# Mutating a minibinder against a B12-binding domain-containing protein

The target is a B12-binding domain-containing protein from Methylococcaceae.

Target sequence: MLEAYIQAYNDAVFETDKQTALNVVNRALQEGFSAEDIVFKLVIPAVEQMMASSNKTPTPIWPNTS

Starting minibinder: SPMERTKALLRKLLRKIRKLFRKFLRRVVKEDPRKAERDFVRDLLKAVRQMFRDMDEQGLDDGHVVKVVDKLTDVLMLIAKTVRERVEAAQ

The predicted pose of the binder on its target:
Amino acid sequence: MLEAYIQAYNDAVFETDKQTALNVVNRALQEGFSAEDIVFKLVIPAVEQMMASSNKTPTPIWPNTS
Amino acid sequence: SPMERTKALLRKLLRKIRKLFRKFLRRVVKEDPRKAERDFVRDLLKAVRQMFRDMDEQGLDDGHVVKVVDKLTDVLMLIAKTVRERVEAAQ
Repeated sequence: MLEAYIQAYNDAVFETDKQTALNVVNRALQEGFSAEDIVFKLVIPAVEQMMASSNKTPTPIWPNTS
Repeated sequence: SPMERTKALLRKLLRKIRKLFRKFLRRVVKEDPRKAERDFVRDLLKAVRQMFRDMDEQGLDDGHVVKVVDKLTDVLMLIAKTVRERVEAAQ
């Protein structure tokens, strides 16, 4: 159930503005998820995933022949 | 490397946030909810400022990290405010 919010929150944190991230968290709070679950299962893991993904998607690599 | 040093500072911040938020959750129901929220916000902002100071001292300049930490901070303050409001409404 909280998993339905993970992708939307991660997209907001990485790609969109602060208000979108706040809206996702507000919706999760209104749906009755505990604040503990939201912080430890949604908010903090988003930052951890961003740190892990920075190893996978660097700036574009140009071909050697260019 | 600058990227790994920045990640180490972020991990340190996240460890501190976990401790601060757990402390807040205990205090908000057992003590004065408004004091628990004020103390959490104060300590959170102190930890964020310390992280930015540490970045500056190590010559690290990562605008993306700054923006992510800014979002994280506002989200945590919203959550703490909401919890405090709900505890007060239940009293």

Every structure and outcome here is a computed prediction, with no laboratory measurement behind it.

## E4D

What happens if E4D shortens an acidic side chain early in the binder's first helix? The mutant is predicted to bind about as well as the starting design, which remains the template, the best design so far. Glu4 only grazes the target's Asn55 and Asp4 makes no lasting contact, so there seems little to lose.

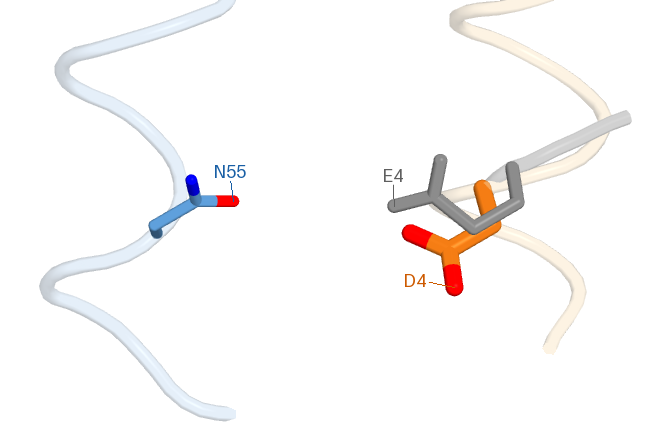
E4D near the target's Asn55, with the old side chain in gray, the new one in orange and target residues in blue. The close-ups each come from a single predicted structure, whose polar contacts are dashed; the text goes by what most predictions agree on, which may be fewer bonds.

## I17S/F21M

How does the first helix respond to I17S/F21M? The pair is predicted to impair binding and is set aside. Binder position 17 just brushes the target's Ile44 either way. Phe21, however, rests against the target's Ala35, Val39 and Phe40, and Met21 keeps only the last two. A flexible chain may cover this patch less well than a ring, though serine, a poor helix former, could share the blame.

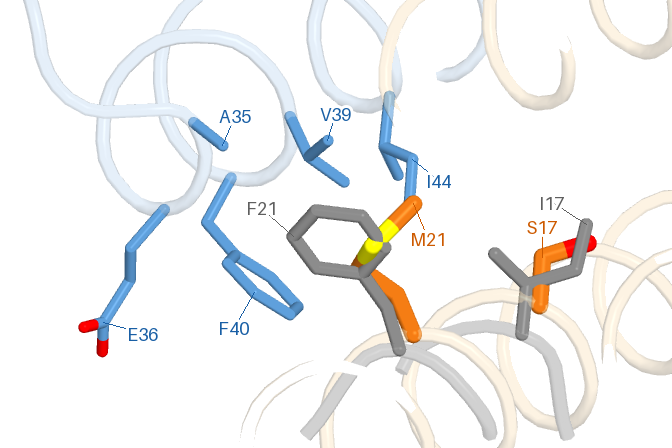
I17S/F21M with the target's Ala35, Glu36, Val39, Phe40 and Ile44.

## K71R

Can one positive residue stand in for another, as with K71R in the third helix? This mutant is predicted to bind worse, so the template stands. Lys71 hydrogen-bonds to the target backbone at Ala12, Val13 and Thr16 and lies against Val13 and Lys18. Arg71 retains only the Thr16 bond and the Lys18 contact, and the binder's Asp70 loses its salt bridge to Lys18. The broader charged group probably fits this spot poorly.

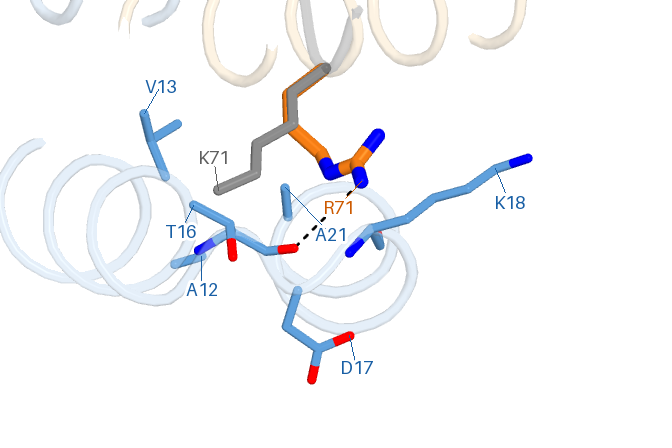
K71R with the target's Ala12, Val13, Thr16, Asp17, Lys18 and Ala21.

## L14I/D70Q

What follows when L14I in the first helix joins D70Q in the third? Together they are expected to reduce affinity sharply, and neither is kept. The binder's Leu14 touches the target's Ile44 and Val47, while Ile14, which branches closer to the backbone, reaches only Val47. Neutral Gln70 gives up the salt bridge from Asp70 to the target's Lys18. Either loss could matter, and new contacts from the binder's Arg22 and Arg86 do not compensate.

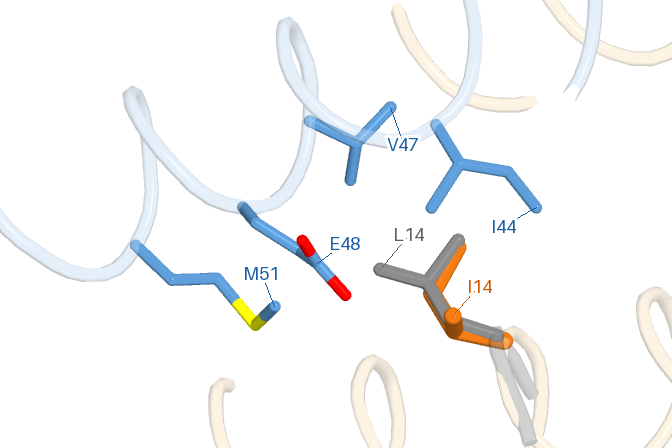
L14I with the target's Ile44, Val47, Glu48 and Met51.

## L72F/L76Y

What if L72F/L76Y puts two aromatic rings into the third helix? Binding is predicted to be far worse, and the template is unchanged. The binder adopts a different pose. Leu72 lightly touches the target's Val43 and Val47, but Phe72 has no steady partner, and position 76 exchanges the target's Val39 for Val47. The combined bulk may be too much for the original arrangement.

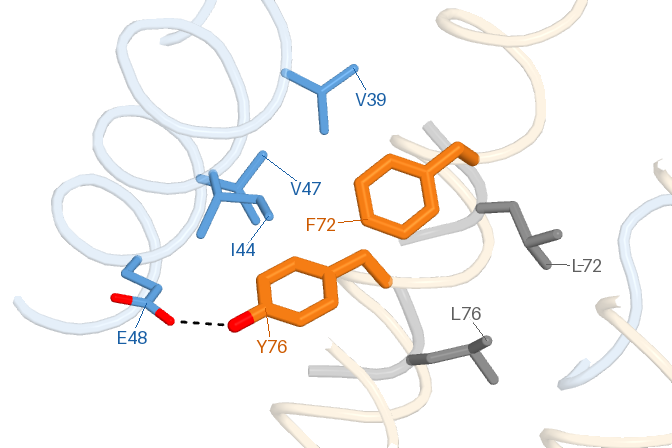
L72F/L76Y with the target's Val39, Ile44, Val47 and Glu48, the old binder laid onto the new pose.

## R18E/L25F

How does a charge reversal fare alongside a larger side chain, in the first-helix mutant R18E/L25F? It is predicted to impair binding severely and is dropped. The binder's Arg18 lies along the target's Phe40 and Ile44 and forms a salt bridge with Glu48. Glu18 keeps only Phe40 and brings a like charge toward Glu48. Phe25 adds the target's Ala35 to its Glu36 contact, but the binder's Phe21 loses Phe40 and its Leu76 loses Val39. The reversal is a plausible cause, although it is not tested alone.

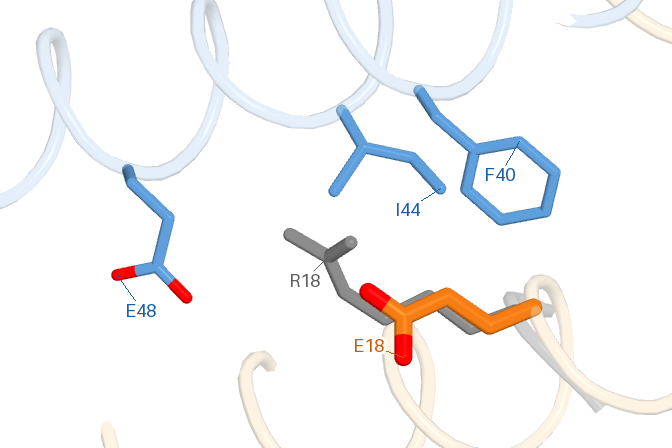
R18E with the target's Phe40, Ile44 and Glu48.

## L10E/D74E

What do two glutamates do, placed in the first and third helices by L10E/D74E? A large drop in affinity is expected, so both are discarded. Glu74 preserves the packing and salt bridge that Asp74 makes with the target's Lys18. Glu10 still touches the target's Met51, but the binder's Lys7 loses its hold on Met51 and Ser54. A charge against greasy methionine seems the likelier problem, though the pair cannot settle it.

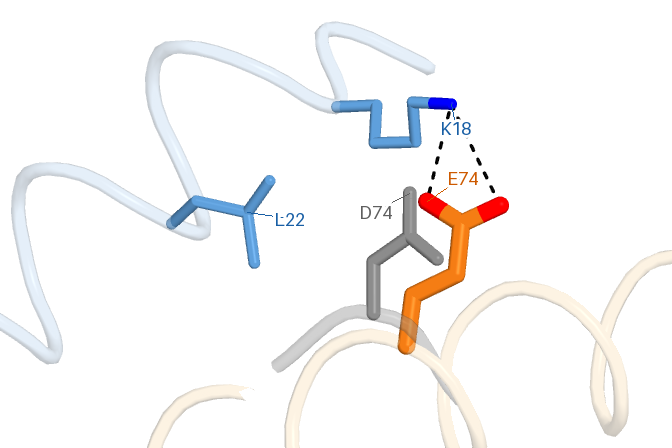
D74E with the target's Lys18 and Leu22.

## H64Y/M77K

What comes of H64Y/M77K, both in the third helix? This mutant is predicted to bind better and becomes the template. His64 has no steady target contact, whereas Tyr64 nestles among the target's Phe14, Thr16, Met50, Trp62 and Pro63 and hydrogen-bonds to the backbone of Phe14 and Pro63. The binder's Asp62 also engages the target's Trp62, and its Lys67 meets Thr16.

Tyrosine offers a broad ring for nonpolar surfaces and a hydroxyl for backbone groups. It probably supplies the gain, since position 77 has no steady contact before or after, but neither mutation is tried separately.

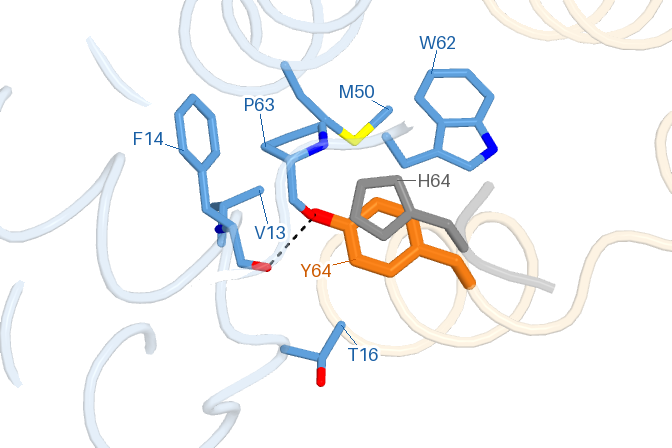
H64Y with the target's Val13, Phe14, Thr16, Met50, Trp62 and Pro63.

## R18Q/Y64D

How does the new template take R18Q/Y64D, in the first and third helices? The mutant is predicted to bind much worse and is not adopted. It cannot be placed reliably on the target, so its contacts are unknown. Glutamine lacks the charge that pairs the binder's Arg18 with the target's Glu48, and aspartate lacks the ring that Tyr64 sets against Phe14 and Trp62. Removing two likely anchors at once may explain the result.

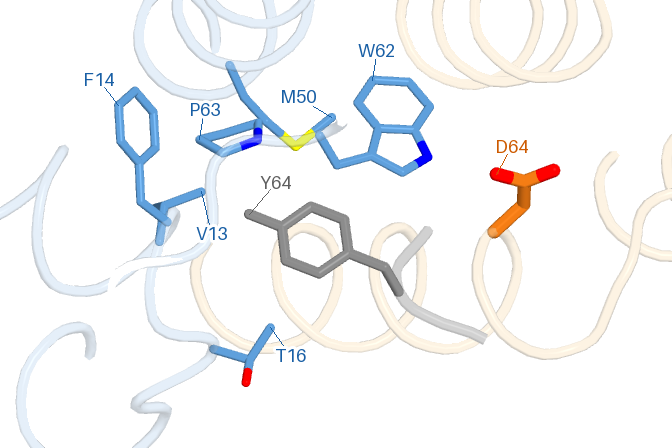
Y64D with the target's Val13, Phe14, Thr16, Met50, Trp62 and Pro63, the mutant laid onto the template's pose.

## D62H/R86H

What about two histidines, from D62H/R86H, in the loop before the third helix and near that helix's end? They are expected to reduce affinity, and the template stays. Neither makes a steady target contact. Gone are the hydrogen bond and packing of the binder's Asp62 with the target's Trp62, and the bond from Arg86 to the backbone of the target's Leu29. The binder's Met3 and Lys7 also leave Trp62. Both ends of the interface loosen, so this mutant alone cannot show which matters.

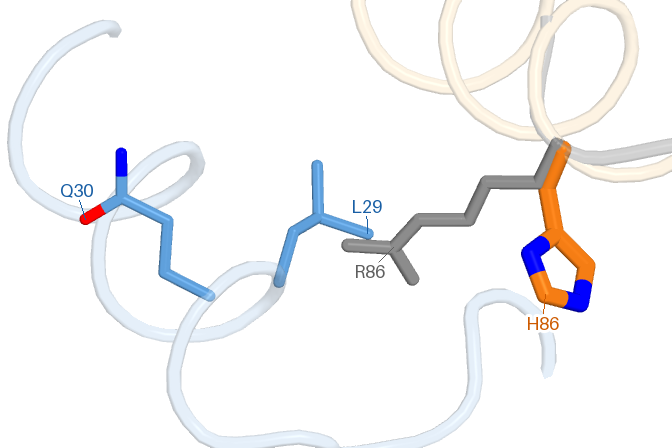
R86H with the target's Leu29 and Gln30.

## D61H

Does D61H, one step earlier in that loop, make a difference? Predicted binding is essentially unchanged, and the template keeps Asp61. Neither side chain has a lasting contact with the target, which probably explains the tolerance. Small shifts elsewhere, such as the binder's Thr6 meeting the target's Trp62, have no clear net effect.

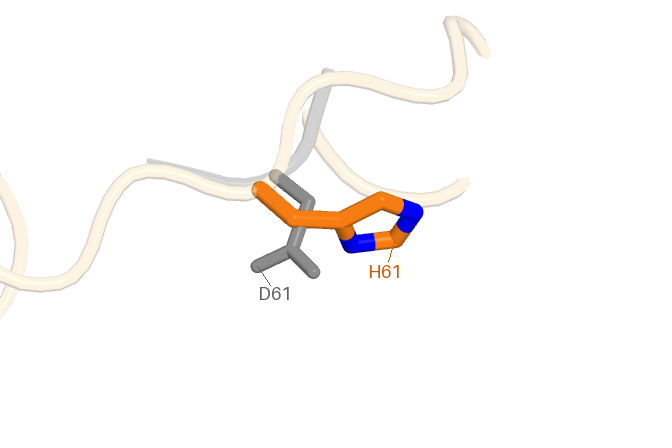
D61H, with no target residue close enough to be drawn.

## F21W/D74Q

What results from F21W/D74Q, a larger ring in the first helix and a neutralized acid in the third? The pair is predicted to impair binding greatly and is left behind. The pose changes, and Trp21 holds none of Phe21's contacts with the target's Ala35, Val39 and Phe40. Gln74 only skims the target's Lys18, without a salt bridge. Phenylalanine may be the right size here, but both of its replacements come with a second mutation.

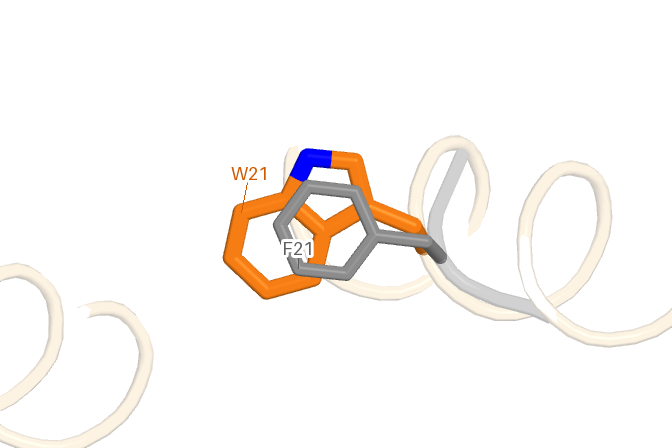
F21W, with the old binder laid onto the new pose and no target residue close enough to be drawn.

## D70R

What if D70R reverses a charge in the third helix? The mutant is predicted to bind worse, so Asp70 stays. Arg70 cannot form the salt bridge with the target's Lys18, and the binder's Lys67 slips off Thr16. This single mutation suggests that the acid is useful, in keeping with the earlier mutant containing D70Q.

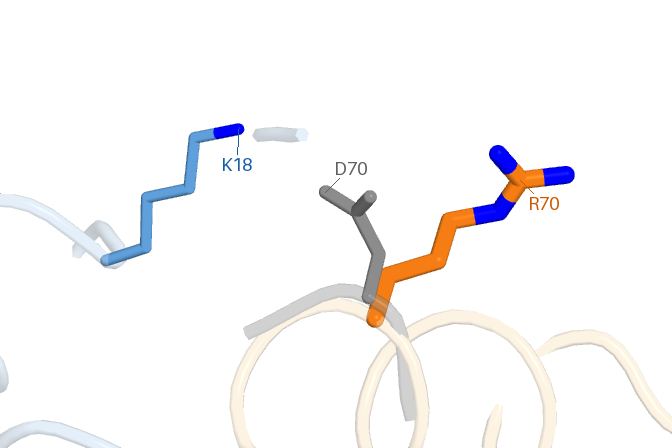
D70R with the target's Lys18.

## E4R

And a charge reversal in the first helix, E4R? No real change in affinity is expected, and the template is retained. Arg4 lacks even the glancing contact of Glu4 with the target's Asn55. As with E4D, this position appears too peripheral to matter.

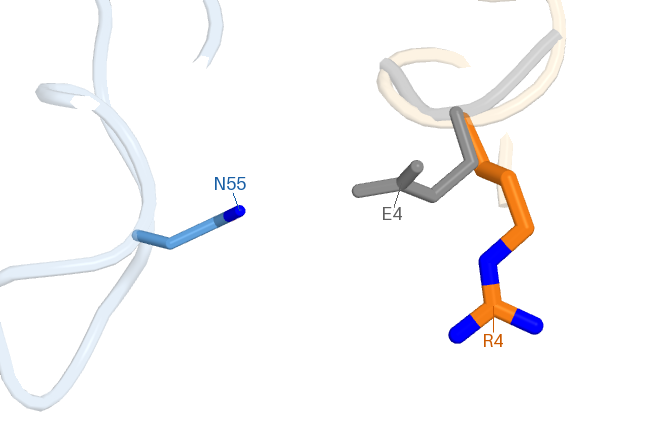
E4R with the target's Asn55.

## K71L

What happens when K71L removes a charge from the third helix? It is predicted to improve binding, and this mutant becomes the template. In the preceding template, Lys71 leans on the target's Thr16, Asp17 and Lys18 without its original backbone hydrogen bonds. Leu71 settles against Val13, Thr16, Lys18 and Ala21. The added nonpolar contact may help, as may removing a positive charge from beside the target's Lys18.

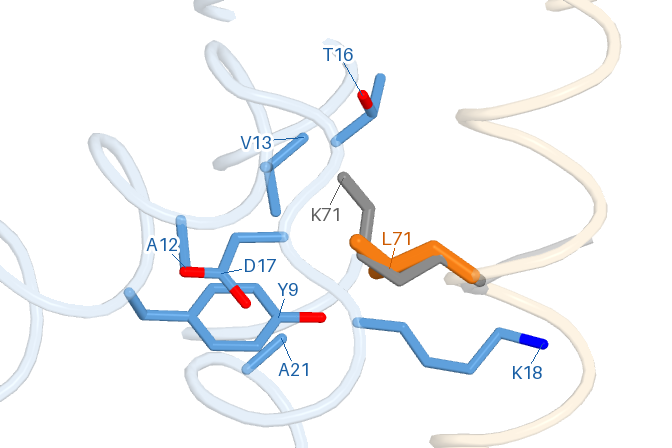
K71L with the target's Tyr9, Ala12, Val13, Thr16, Asp17, Lys18 and Ala21.

## D62M

How does the binder's loop respond to D62M? The mutant is predicted to bind much as the template does and is not carried forward. Met62 loses Asp62's hydrogen bond and packing with the target's Trp62, and the binder's Met3 and Lys7 lose that residue too. These contacts therefore seem dispensable. That points toward R86H in the earlier histidine pair, although histidine and methionine need not behave alike.

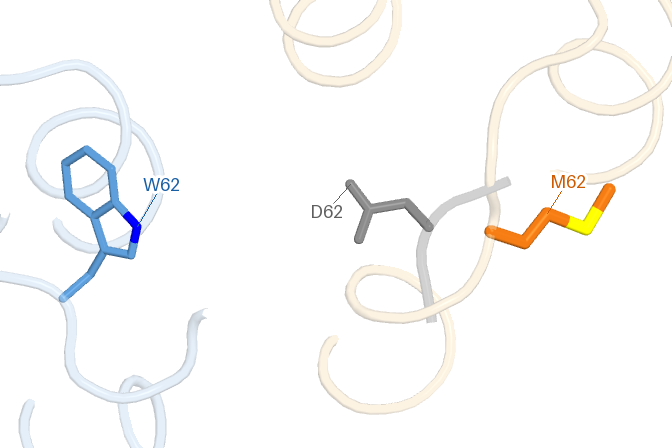
D62M with the target's Trp62.

## L71E

What does an acid do at position 71, through L71E? Predicted affinity holds about level, and Leu71 remains in the template. Glu71 touches the target's Lys18 and Ala21 but gives up Val13 and Thr16. Leucine's extra packing thus cannot be the whole story. Since arginine trails lysine, and glutamate matches leucine, the best inference is that this site disfavors positive charge next to the target's Lys18.

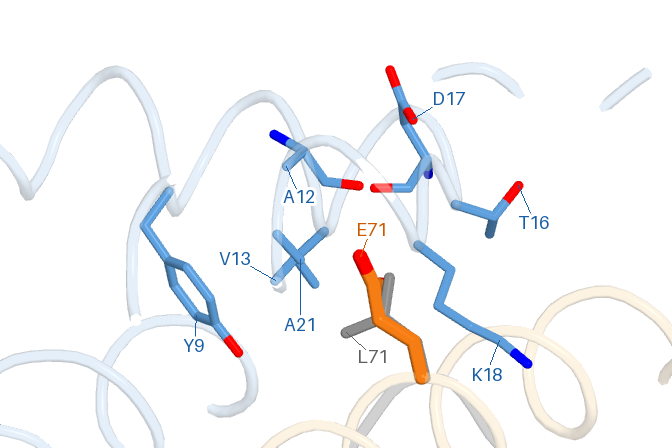
L71E with the target's Tyr9, Ala12, Val13, Thr16, Asp17, Lys18 and Ala21.

## L25S/L76M

What if L25S/L76M replaces a leucine in both the first and third helices? The pair is expected to leave affinity about the same, so the template stands. Ser25 loses Leu25's contact with the target's Glu36, while Met76 rests on Val39 just as Leu76 does. Position 25 seems to contribute little, and flexible methionine appears able to fill leucine's place at 76.

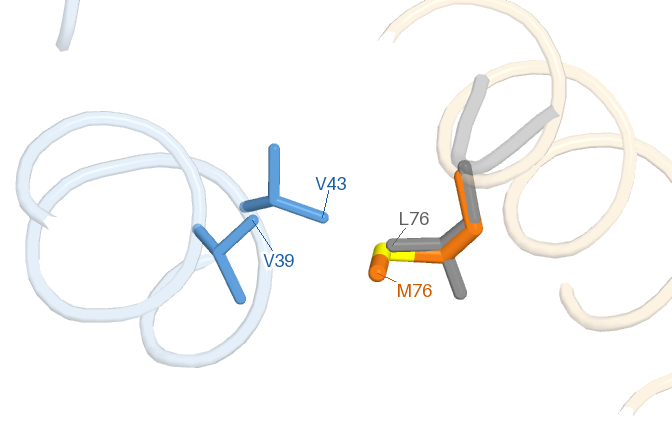
L76M with the target's Val39 and Val43.

## L72F

How does L72F fare by itself in the third helix? It is predicted to bind neither better nor worse and is not kept. Where Leu72 only brushes the target's Val43 and Val47, Phe72 sits against both and Ile44, while the binder's Leu10 loses Val47. More contact does not guarantee a predicted gain. The earlier L72F/L76Y result now looks due to Tyr76 or the combination, though the template has changed since then.

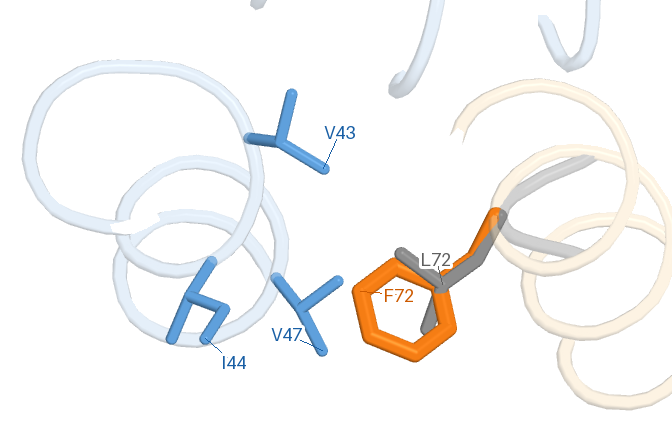
L72F with the target's Val43, Ile44 and Val47.

## The resulting design

The best design overall carries H64Y/K71L/M77K. It is predicted to bind far better than the starting minibinder, and its interface is modelled with confidence.

Final sequence: SPMERTKALLRKLLRKIRKLFRKFLRRVVKEDPRKAERDFVRDLLKAVRQMFRDMDEQGLDDGYVVKVVDLLTDVLKLIAKTVRERVEAAQ

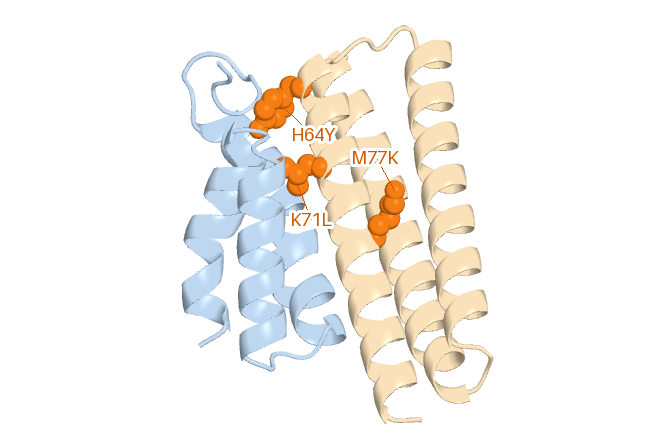
The whole final complex, with the target in pale blue, the binder in pale orange and the side chains that differ from the start as orange spheres.

## What this target wants from a binder

The predictions favor a nonpolar center supplied by two binder helices. Leu10, Leu14 and Phe21 cover the target's Met51, Val47, Ile44, Phe40 and Val39, while the binder's Val75, Leu76, Leu78 and Ile79 extend the packing toward Leu22 and Val25. At binder position 64 they favor tyrosine, whose ring lies among the target's Phe14, Met50, Trp62 and Pro63.

Around that center, they favor complementary charge. The target's Lys18 suits acids at binder positions 70 and 74, with leucine or glutamate at 71. The binder's Arg18 pairs with the target's Glu48, and its Lys7 and Arg86 supply hydrogen bonds at opposite ends of the interface. Binder positions 4, 61 and 62 tolerate change, as do serine at 25, phenylalanine at 72 and methionine at 76.

The clearest thing to avoid is positive charge at binder positions 70 and 71. With less certainty, because the evidence comes from paired mutations, the predictions also disfavor a charge at 10, losing the arginine at 18 or 86, reshaping Leu14 or Phe21, and aromatic rings at both 72 and 76.